# Antibody Fv variants against a Streptomycetaceae anti-sigma factor antagonist

The target was an anti-sigma factor antagonist from Streptomycetaceae: MFSERLQIRTTVTSRGITVVTPAGEVDHTGAPALEEVLTASGRLPCAVVDFSHTAFIDSSGITALLRANRSLRAAGGWLRLSSIPEGPLRVMRIVGLDHVIDVYPTLHAALRT

The starting antibody Fv, numbered sequentially along each chain, was: VH: QVQLQESGPGLVKPSETLSLTCTVSGFSFDYLDSHWVRQAPGKGLEWLGVIYDNGKTNYNTPFTSRLTISVDTSKNQFSLKLSSVTAADTAVYYCARRGNSPIYHWGQGTLVTVSS VL: EIVLTQSPDFQSVTPKEKVTITCRASQSIGEELHWYQQKPDQSPKLLIKHADILESGIPSRFSGSGSGTDFTLTINSLEAEDAATYYCQQYKSSVWTFGQGTKLEIK

Predicted structure:
């Protein structure tokens, strides 16, 4: 029986940027799947997370984002976070994650440049 | 939270090497790039260079032959060496760290005067 | 090398006025520009990131706009504590450059 708390949708833009949309809770159960999707090989190492459907994030989710950021940067790419709801954003700001990984108010803004 | 503090001699003789250390304290993520920026008295900001979290460096063009930026992760420090200094190198030197693009964390700055 | 030219170099302003500072890049940089504020004897402080995104904790009277080569920092209803020097900075190139600065003083 798989956990049904986190659903992850992945799309790739015409420029080759991977857009990852987690829906639900990014906790110790869901964080490994998020990290795996963000760091999947065989594509441009540039990704945006669309948090518009993410209800919750904890230290496991934050660690997964940090590991993914390091992996993408090592491959010459980047990670950007977008559309973060107030709750998860507050958690990220408390630990200073928004000063390590760029945060954008919308998906469209994160995909510019 | 994160604090950056420059240290080193405030007076350096012409033709010698300017050497500064930036000590990082407080909570800090490991995935940050380390920068040096300077500001001559009454002048604007001048980016000197960066050492990335993977150890590679990139220096502003006028400084490529004179500048070395290095890191000592065991001491939470990174350093600047600028060789063959002249009076034109008199400035306040800032260390800075960032994750992706904006500089969120600046040191207090230290004045280095190049004089005989 | 990407040169950033700010205008004006200096402006004497009255509180509650709207103040506009411009930054022109020598080539297109998309939206890859930040604005910093530096008060006398202090380190720079980030105000606006990515041309138009206000940094957390910065008063809403500050705003940024522009793309390509022409960028604007606006202070809507200037306050006395806004007396400072303002710098734009581009990160389109791996070699970063700053504008020369715009100094604002209170009349």
């Amino acid at each position: 029986m798989f956990s049904e708390r986190l659903q992850i949708r992945t799309t790739v833009t015409s420029r080759g940027i991977t857009v990852v949309t987690p829906a639900g809770e990014v906790d110790h159960t869901g964080a490994p799947a998020l990290e795996e999707v963000l760091t999947a090989s065989g594509r441009l190492p540039c990704a945006v997370v669309d948090f518009s459907h993410t209800a919750f994030i904890d230290s496991s989710g934050i660690t997964a984002l940090l590991r993914a950021n390091r992996s993408l940067r090592a491959a010459g790419g980047w990670l950007r976070l977008s559309s973060i709801p107030e709750g998860p954003l507050r958690v990220m700001r408390i630990v200073g994650l928004d000063h390590v990984i760029d945060v954008y108010p919308t998906l469209h803004a994160a995909l510019r440049t | 939270q994160v604090q950056l503090q420059e240290s080193g001699p405030g007076l350096v003789k012409p033709s010698e090497t300017l050497s500064l250390t930036c000590t990082v304290s407080g909570f800090s993520f490991d995935y940050l790039d380390s920068h040096w920026v300077r500001q001559a008295p009454g002048k604007g900001l001048e980016w000197l260079g960066v050492i990335y979290d993977n150890g590679k460096t990139n220096y502003n063009t006028p400084f490529t032959s004179r500048l070395t930026i290095s890191v000592d992760t065991s001491k939470n420090q990174f350093s600047l060496k600028l060789s063959s200094v002249t009076a034109a190198d008199t400035a306040v030197y800032y260390c800075a760290r960032r994750g992706n693009s904006p500089i969120y964390h600046w040191g207090q700055g230290t004045l280095v005067t190049v004089s005989s | 090398e990407i040169v950033l030219t700010q205008s004006p170099d200096f402006q004497s302003v009255t509180p509650k006025e709207k103040v506009t500072i411009t930054c022109r890049a020598s080539q297109s940089i998309g939206e890859e520009l930040h604005w910093y504020q530096q008060k006398p004897d202090q380190s720079p402080k980030l105000l606006i990131k990515h041309a138009d995104i206000l940094e957390s904790g910065i008063p809403s009277r500050f705003s940024g706009s522009g793309s390509g080569t022409d960028f604007t920092l606006t202070i809507n209803s200037l306050e006395a504590e806004d007396a400072a020097t303002y710098y734009c900075q581009q990160y389109k190139s791996s070699v970063w450059t700053f504008g020369q600065g715009t100094k604002l003083e209170i009349k």

All structures and binding effects described here were predicted computationally, and none is an experimental finding.

## Heavy-chain F to M at position 27 and Y to T at position 104

This design was predicted to bind much more weakly than the start. Heavy-chain Y104 had packed against target H99, while heavy-chain F27 had only grazed target V95. The variant could not be placed reliably, so lost aromatic packing was only a possible explanation.

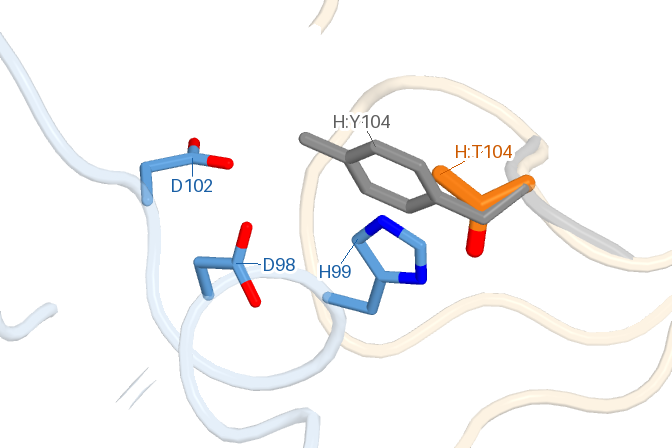
Heavy-chain Y (gray) to T (orange) at position 104, overlaid on the starting pose beside target D98, H99 and D102 (blue). Each close-up shows one of several predicted models, with close polar atoms joined by dashes; the text counts only contacts that most of the models share.

## Heavy-chain F to N at position 29 and H to T at position 105

The modelled interface deteriorated sharply from the start, leaving no dependable pose. Heavy-chain F29 had covered target L66, V95, G96 and V100, whereas heavy-chain H105 had just brushed target H99. Polar asparagine probably suited that hydrophobic patch poorly.

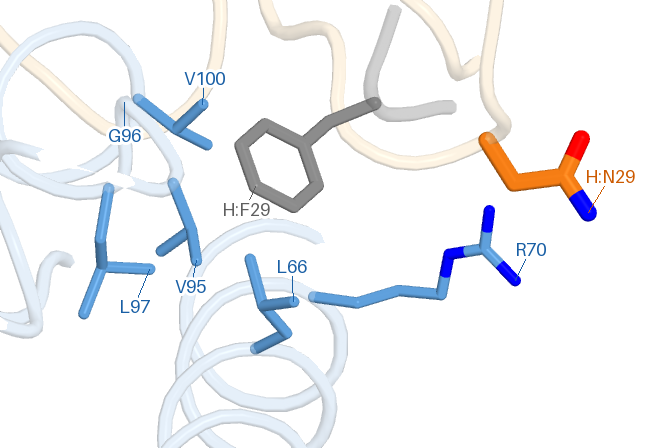
Heavy-chain F to N at position 29, overlaid on the starting pose near target L66, V95, G96 and V100.

## Heavy-chain L to R at position 32 and G to A at position 99

Predicted binding was greatly reduced relative to the start, and the pose was uncertain. Heavy-chain L32 had rested on target V100, and heavy-chain G99 had hydrogen-bonded to target H99, backbone to backbone. Arginine may have brought charge against a nonpolar surface, or alanine's methyl group may have disturbed the backbone pairing.

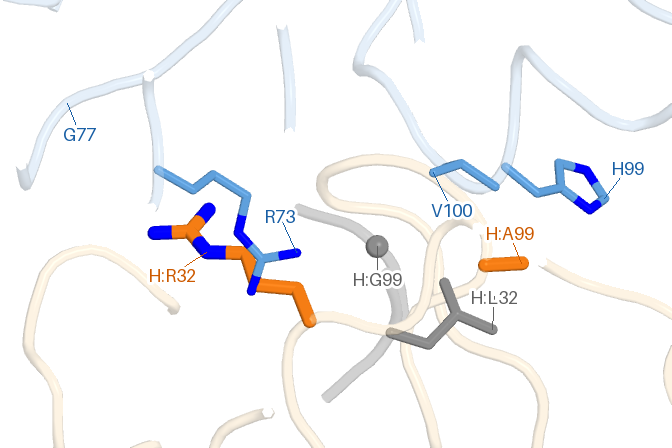
Heavy-chain L to R at position 32 and G to A at position 99, overlaid on the starting pose near target R73, H99 and V100.

## Heavy-chain Y to R at position 31 and Y to L at position 104

Replacing both tyrosines left predicted binding far below the start. Heavy-chain Y31 had lain against target L66 and R70, with a backbone hydrogen bond to target R73. No reliable pose emerged, but those arginines could have repelled the new one, and leucine offered target H99 no aromatic ring.

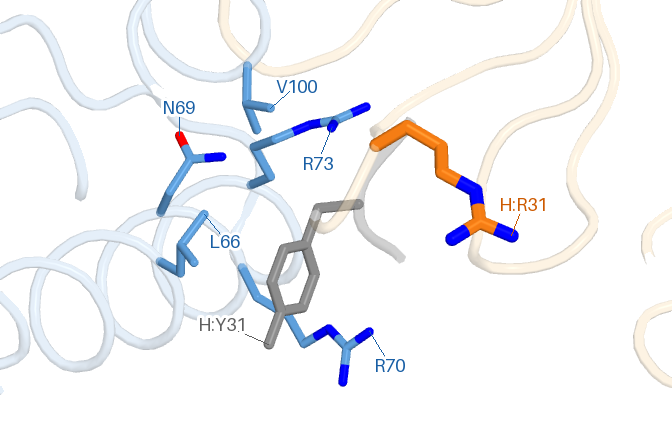
Heavy-chain Y to R at position 31, overlaid on the starting pose near target L66, R70 and R73.

## Heavy-chain D to G at position 30 and Y to P at position 104

Compared with the start, the modelled interface deteriorated severely and its geometry became uncertain. Heavy-chain D30 had made only marginal contact with target R70. Glycine may have loosened CDR-H1, while proline removed the tyrosine beside target H99 and may have distorted CDR-H3.

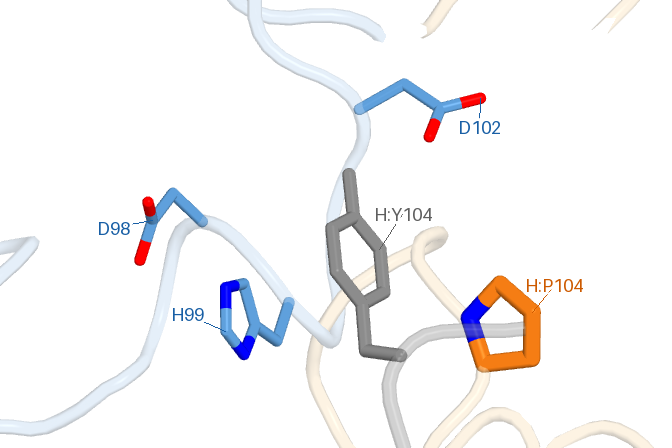
Heavy-chain Y to P at position 104, overlaid on the starting pose near target D98, H99 and D102.

## Heavy-chain L to M at position 32 and Y to P at position 104

This pair was also predicted to bind far more weakly than the start, without a trustworthy pose. Methionine preserved the hydrophobic character of the residue facing target V100. Suspicion therefore fell on the recurring proline, although it was not tested alone.

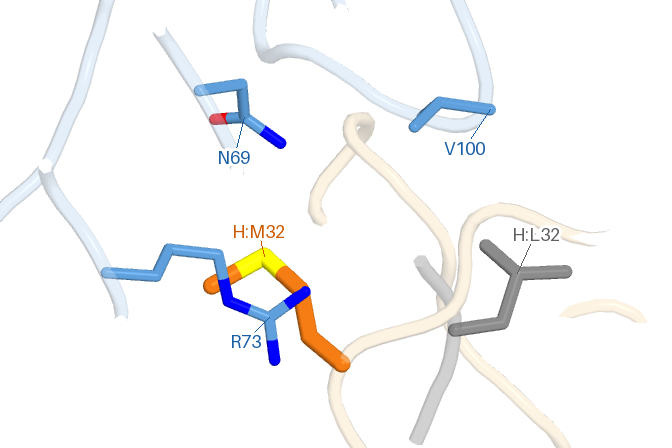
Heavy-chain L to M at position 32, overlaid on the starting pose near target N69, R73 and V100.

## Light-chain H to L at position 50 and E to N at position 55

These CDR-L2 replacements greatly reduced predicted binding from the start. Light-chain H50 had packed against target Y104, and light-chain E55 had hydrogen-bonded to target H99. The new contacts could not be established, but leucine lacked histidine's flat polar ring, and asparagine may have been too short to replace glutamate.

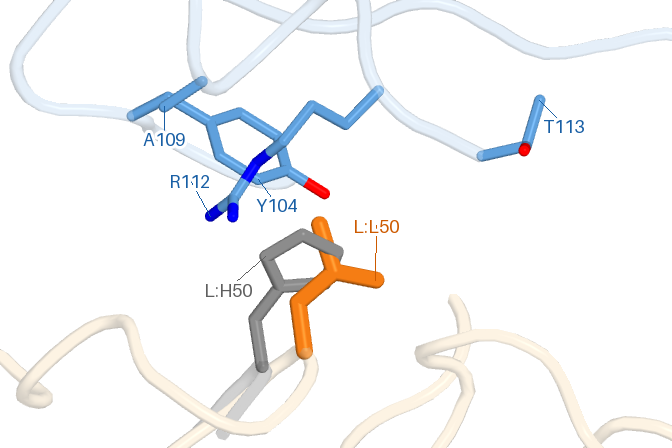
Light-chain H to L at position 50, with target Y104, R112 and T113.

## Heavy-chain Y to S at position 31 and light-chain H to G at position 50

With both side chains shortened, the modelled interface deteriorated markedly against the start, and no convincing pose was found. Serine and glycine were probably too small to replace the rings that had met target L66, R70 and Y104.

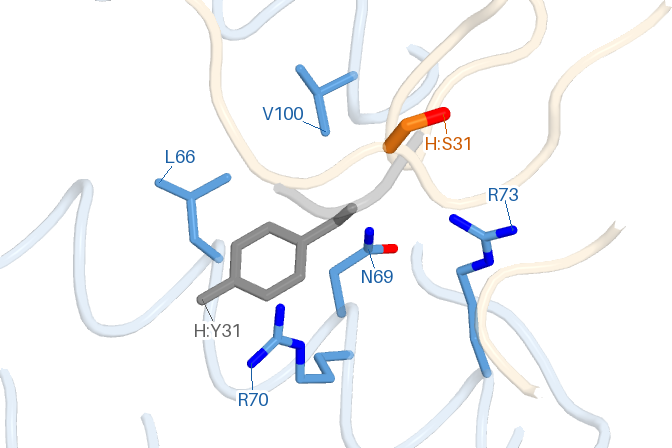
Heavy-chain Y to S at position 31, overlaid on the starting pose near target L66, R70 and R73.

## Heavy-chain S to R at position 101 and light-chain E to D at position 32

Predicted binding fell far below the start, and placement was unreliable. Heavy-chain S101 had hydrogen-bonded to target D102, while light-chain E32 had skimmed target T113. Although arginine can pair with aspartate, it may have been too bulky for the space serine occupied.

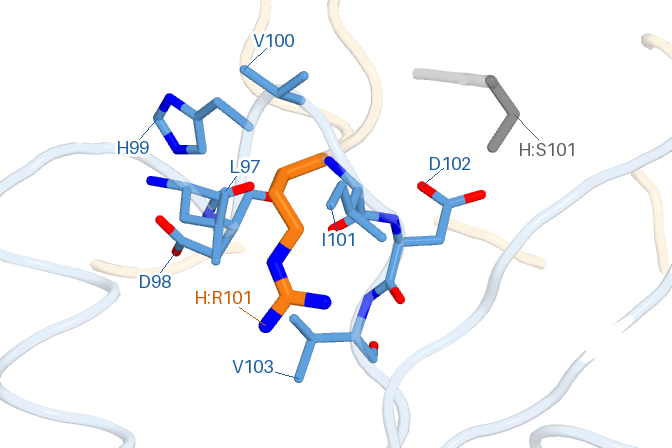
Heavy-chain S to R at position 101, overlaid on the starting pose near target H99, I101 and D102.

## Heavy-chain F to L at position 29 and S to H at position 101

The design was predicted to bind much more weakly than the start and had no well-defined pose. Leucine may have covered the patch around target L66 and V95 less fully than phenylalanine, and histidine may have crowded the serine site beside target D102.

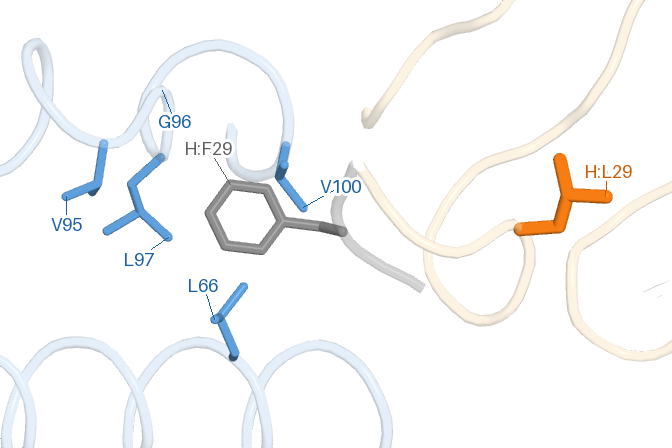
Heavy-chain F to L at position 29, overlaid on the starting pose near target L66, V95 and V100.

## Heavy-chain Y to K at position 104 and light-chain E to D at position 32

Predicted binding was again greatly reduced, so the start remained the best design so far. The pose was unresolved, but flexible, charged lysine plausibly substituted poorly for tyrosine against target H99. A cost from shortening light-chain E32 near target T113 could not be excluded.

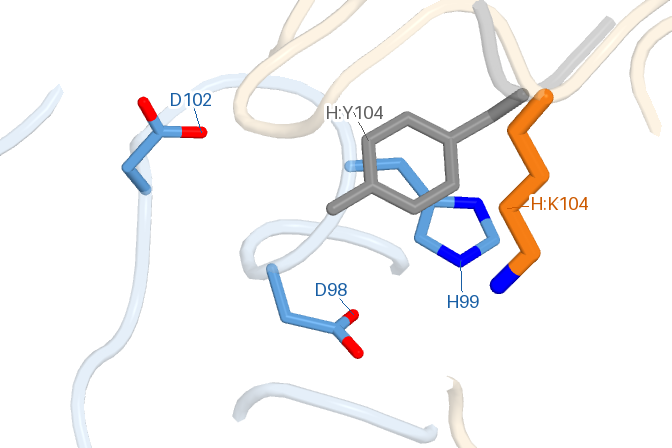
Heavy-chain Y to K at position 104, overlaid on the starting pose near target D98, H99 and D102.

## Heavy-chain Y to R at position 52 and R to S at position 98

This design was predicted to bind far more tightly than the start, and both replacements were carried forward. Neither original residue had contacted the target consistently. Heavy-chain S98 now grazed target H99, and heavy-chain R52 lay near target R73, a normally unfavorable meeting of like charges. These contacts did not explain the gain.

Elsewhere, heavy-chain F27 settled against target V95, heavy-chain D30 gained a backbone hydrogen bond with target R70, and heavy-chain N100 hydrogen-bonded to target R73. Heavy-chain F29 lost its packing against target V95, G96 and V100. Removing the bulky arginine may have let CDR-H3 sit better, but neither replacement was isolated.

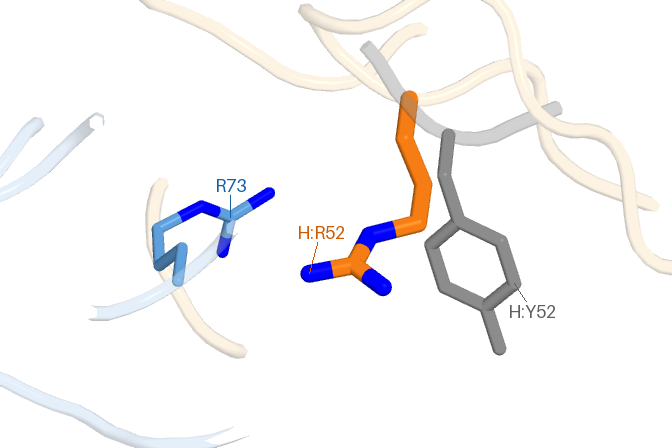
Heavy-chain Y to R at position 52, with target R73.

## Heavy-chain Y to R at position 31 and R to G at position 52

Predicted binding was reduced relative to the best design so far. Glycine removed the positive charge near target R73 and made no lasting contact. However, heavy-chain position 31 traded packing against target L66 and V100 for a like charge beside target R70, which lost its salt bridge with heavy-chain D53 and its backbone hydrogen bond with heavy-chain D30. These costs probably outweighed any relief.

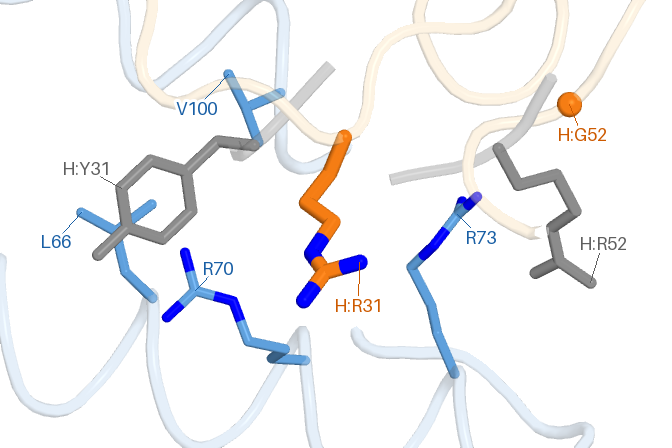
Heavy-chain Y to R at position 31 and R to G at position 52, with target L66, R70, R73 and V100.

## Heavy-chain D to H at position 33 and light-chain D to Y at position 52

The modelled interface deteriorated compared with the best design so far. The aspartates had formed salt bridges with target R73 and R112, respectively. Histidine scarcely reached R73, while tyrosine packed against R112 and hydrogen-bonded to it. The pose shifted, and heavy-chain G99 lost its backbone bond to target H99. The salt bridges may have helped hold the Fv in register.

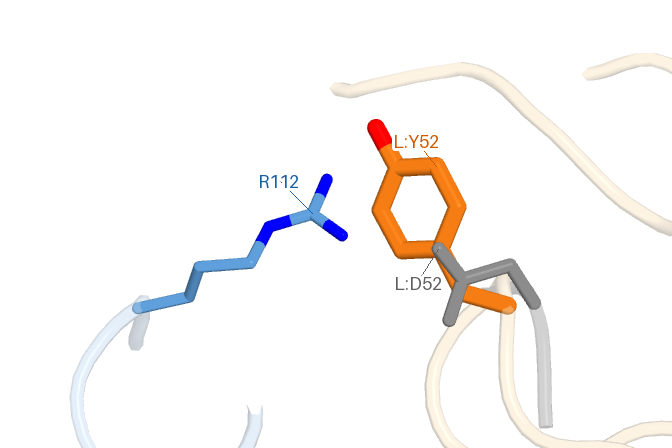
Light-chain D to Y at position 52, with target R112.

## Heavy-chain L to W at position 32 and light-chain H to Y at position 50

Against the best design so far, predicted binding was greatly reduced. Tryptophan retained leucine's contact with target V100 and also reached target H99. Tyrosine kept the packing against target Y104 and added packing and a hydrogen bond with target D102, but lost histidine's backbone hydrogen bond to target R112. Heavy-chain F29 displaced heavy-chain F27 as the partner of target V95. These exchanges did not explain so large a decline, though the bulkier rings may have strained the fit.

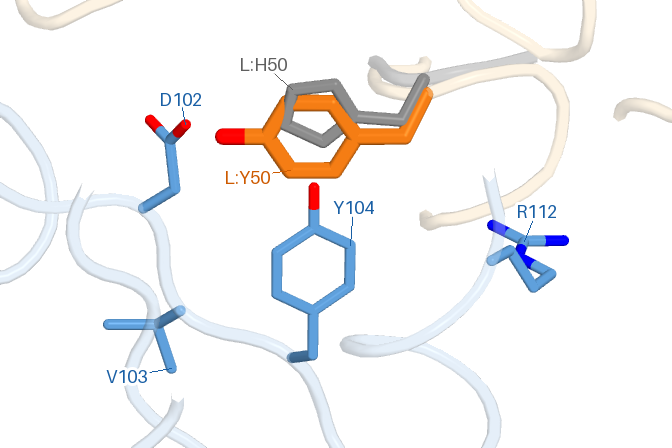
Light-chain H to Y at position 50, with target D102, Y104 and R112.

## Heavy-chain P to N at position 102 and light-chain E to Y at position 31

The modelled interface improved over the best design so far, and both replacements were kept. Asparagine hydrogen-bonded to target D102, which proline had only brushed, and tyrosine lay against target R112 as glutamate had. Heavy-chain F29 regained packing against target L66, V95 and G96. Contacts were lost between heavy-chain Y31 and target V100, heavy-chain N100 and target R73, and light-chain E55 and target H99. The new hydrogen bond, an aromatic face beside arginine, or both may have supplied the gain.

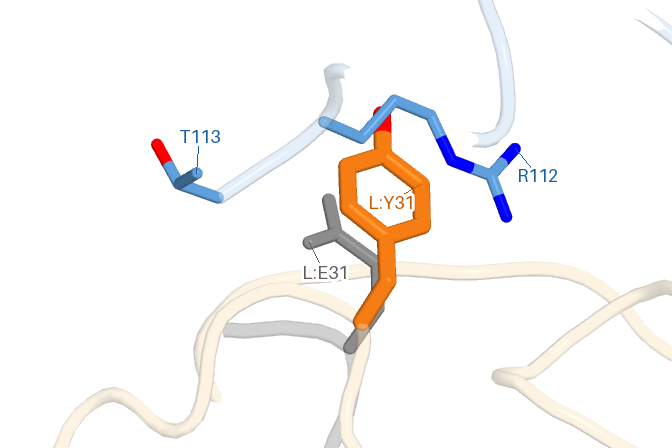
Light-chain E to Y at position 31, with target R112 and T113.

## The resulting design and the target's preferences

The best design overall combined heavy-chain R52, S98 and N102 with light-chain Y31. It had a confidently modelled interface and was predicted to bind far more tightly than the start.

Its sequence was: VH: QVQLQESGPGLVKPSETLSLTCTVSGFSFDYLDSHWVRQAPGKGLEWLGVIRDNGKTNYNTPFTSRLTISVDTSKNQFSLKLSSVTAADTAVYYCARSGNSNIYHWGQGTLVTVSS VL: EIVLTQSPDFQSVTPKEKVTITCRASQSIGYELHWYQQKPDQSPKLLIKHADILESGIPSRFSGSGSGTDFTLTINSLEAEDAATYYCQQYKSSVWTFGQGTKLEIK

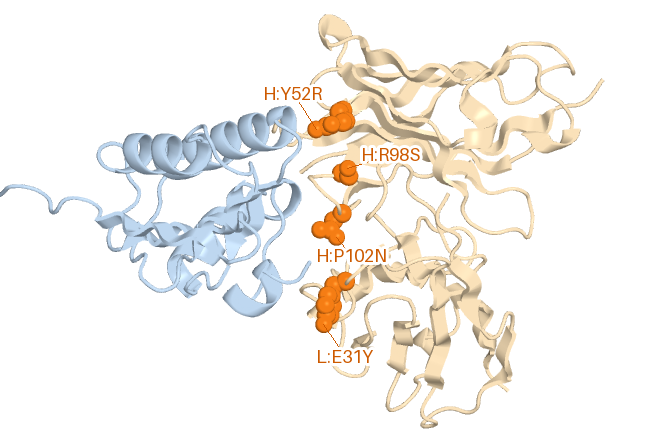
The whole final complex, with the target pale blue, the binder pale orange and side chains differing from the start as orange spheres.

Because replacements came in pairs, preferences at single positions remained inferences. The predictions favored hydrophobic cover for target L66, V95, G96 and V100, supplied by heavy-chain F27, F29, Y31 and L32, and an aromatic ring at heavy-chain position 104 against target H99. In CDR-H3 they favored compact residues: heavy-chain G99 and N100 paired with the target backbone, and heavy-chain S101 and N102 hydrogen-bonded to target D102.

They also favored acidic partners for target R70, R73 and R112, namely heavy-chain D53, heavy-chain D33 and light-chain D52. Light-chain Y31 flanked target R112, and light-chain H50 and I53 covered target Y104. Heavy-chain R52 was favored together with S98, but this did not show that positive charge near target R73 was itself useful.

The changes to avoid, by these predictions, were removing interface rings or salt bridges, placing arginine at heavy-chain position 31, enlarging heavy-chain L32, G99 or S101, and replacing light-chain H50, even with a residue that made additional contacts.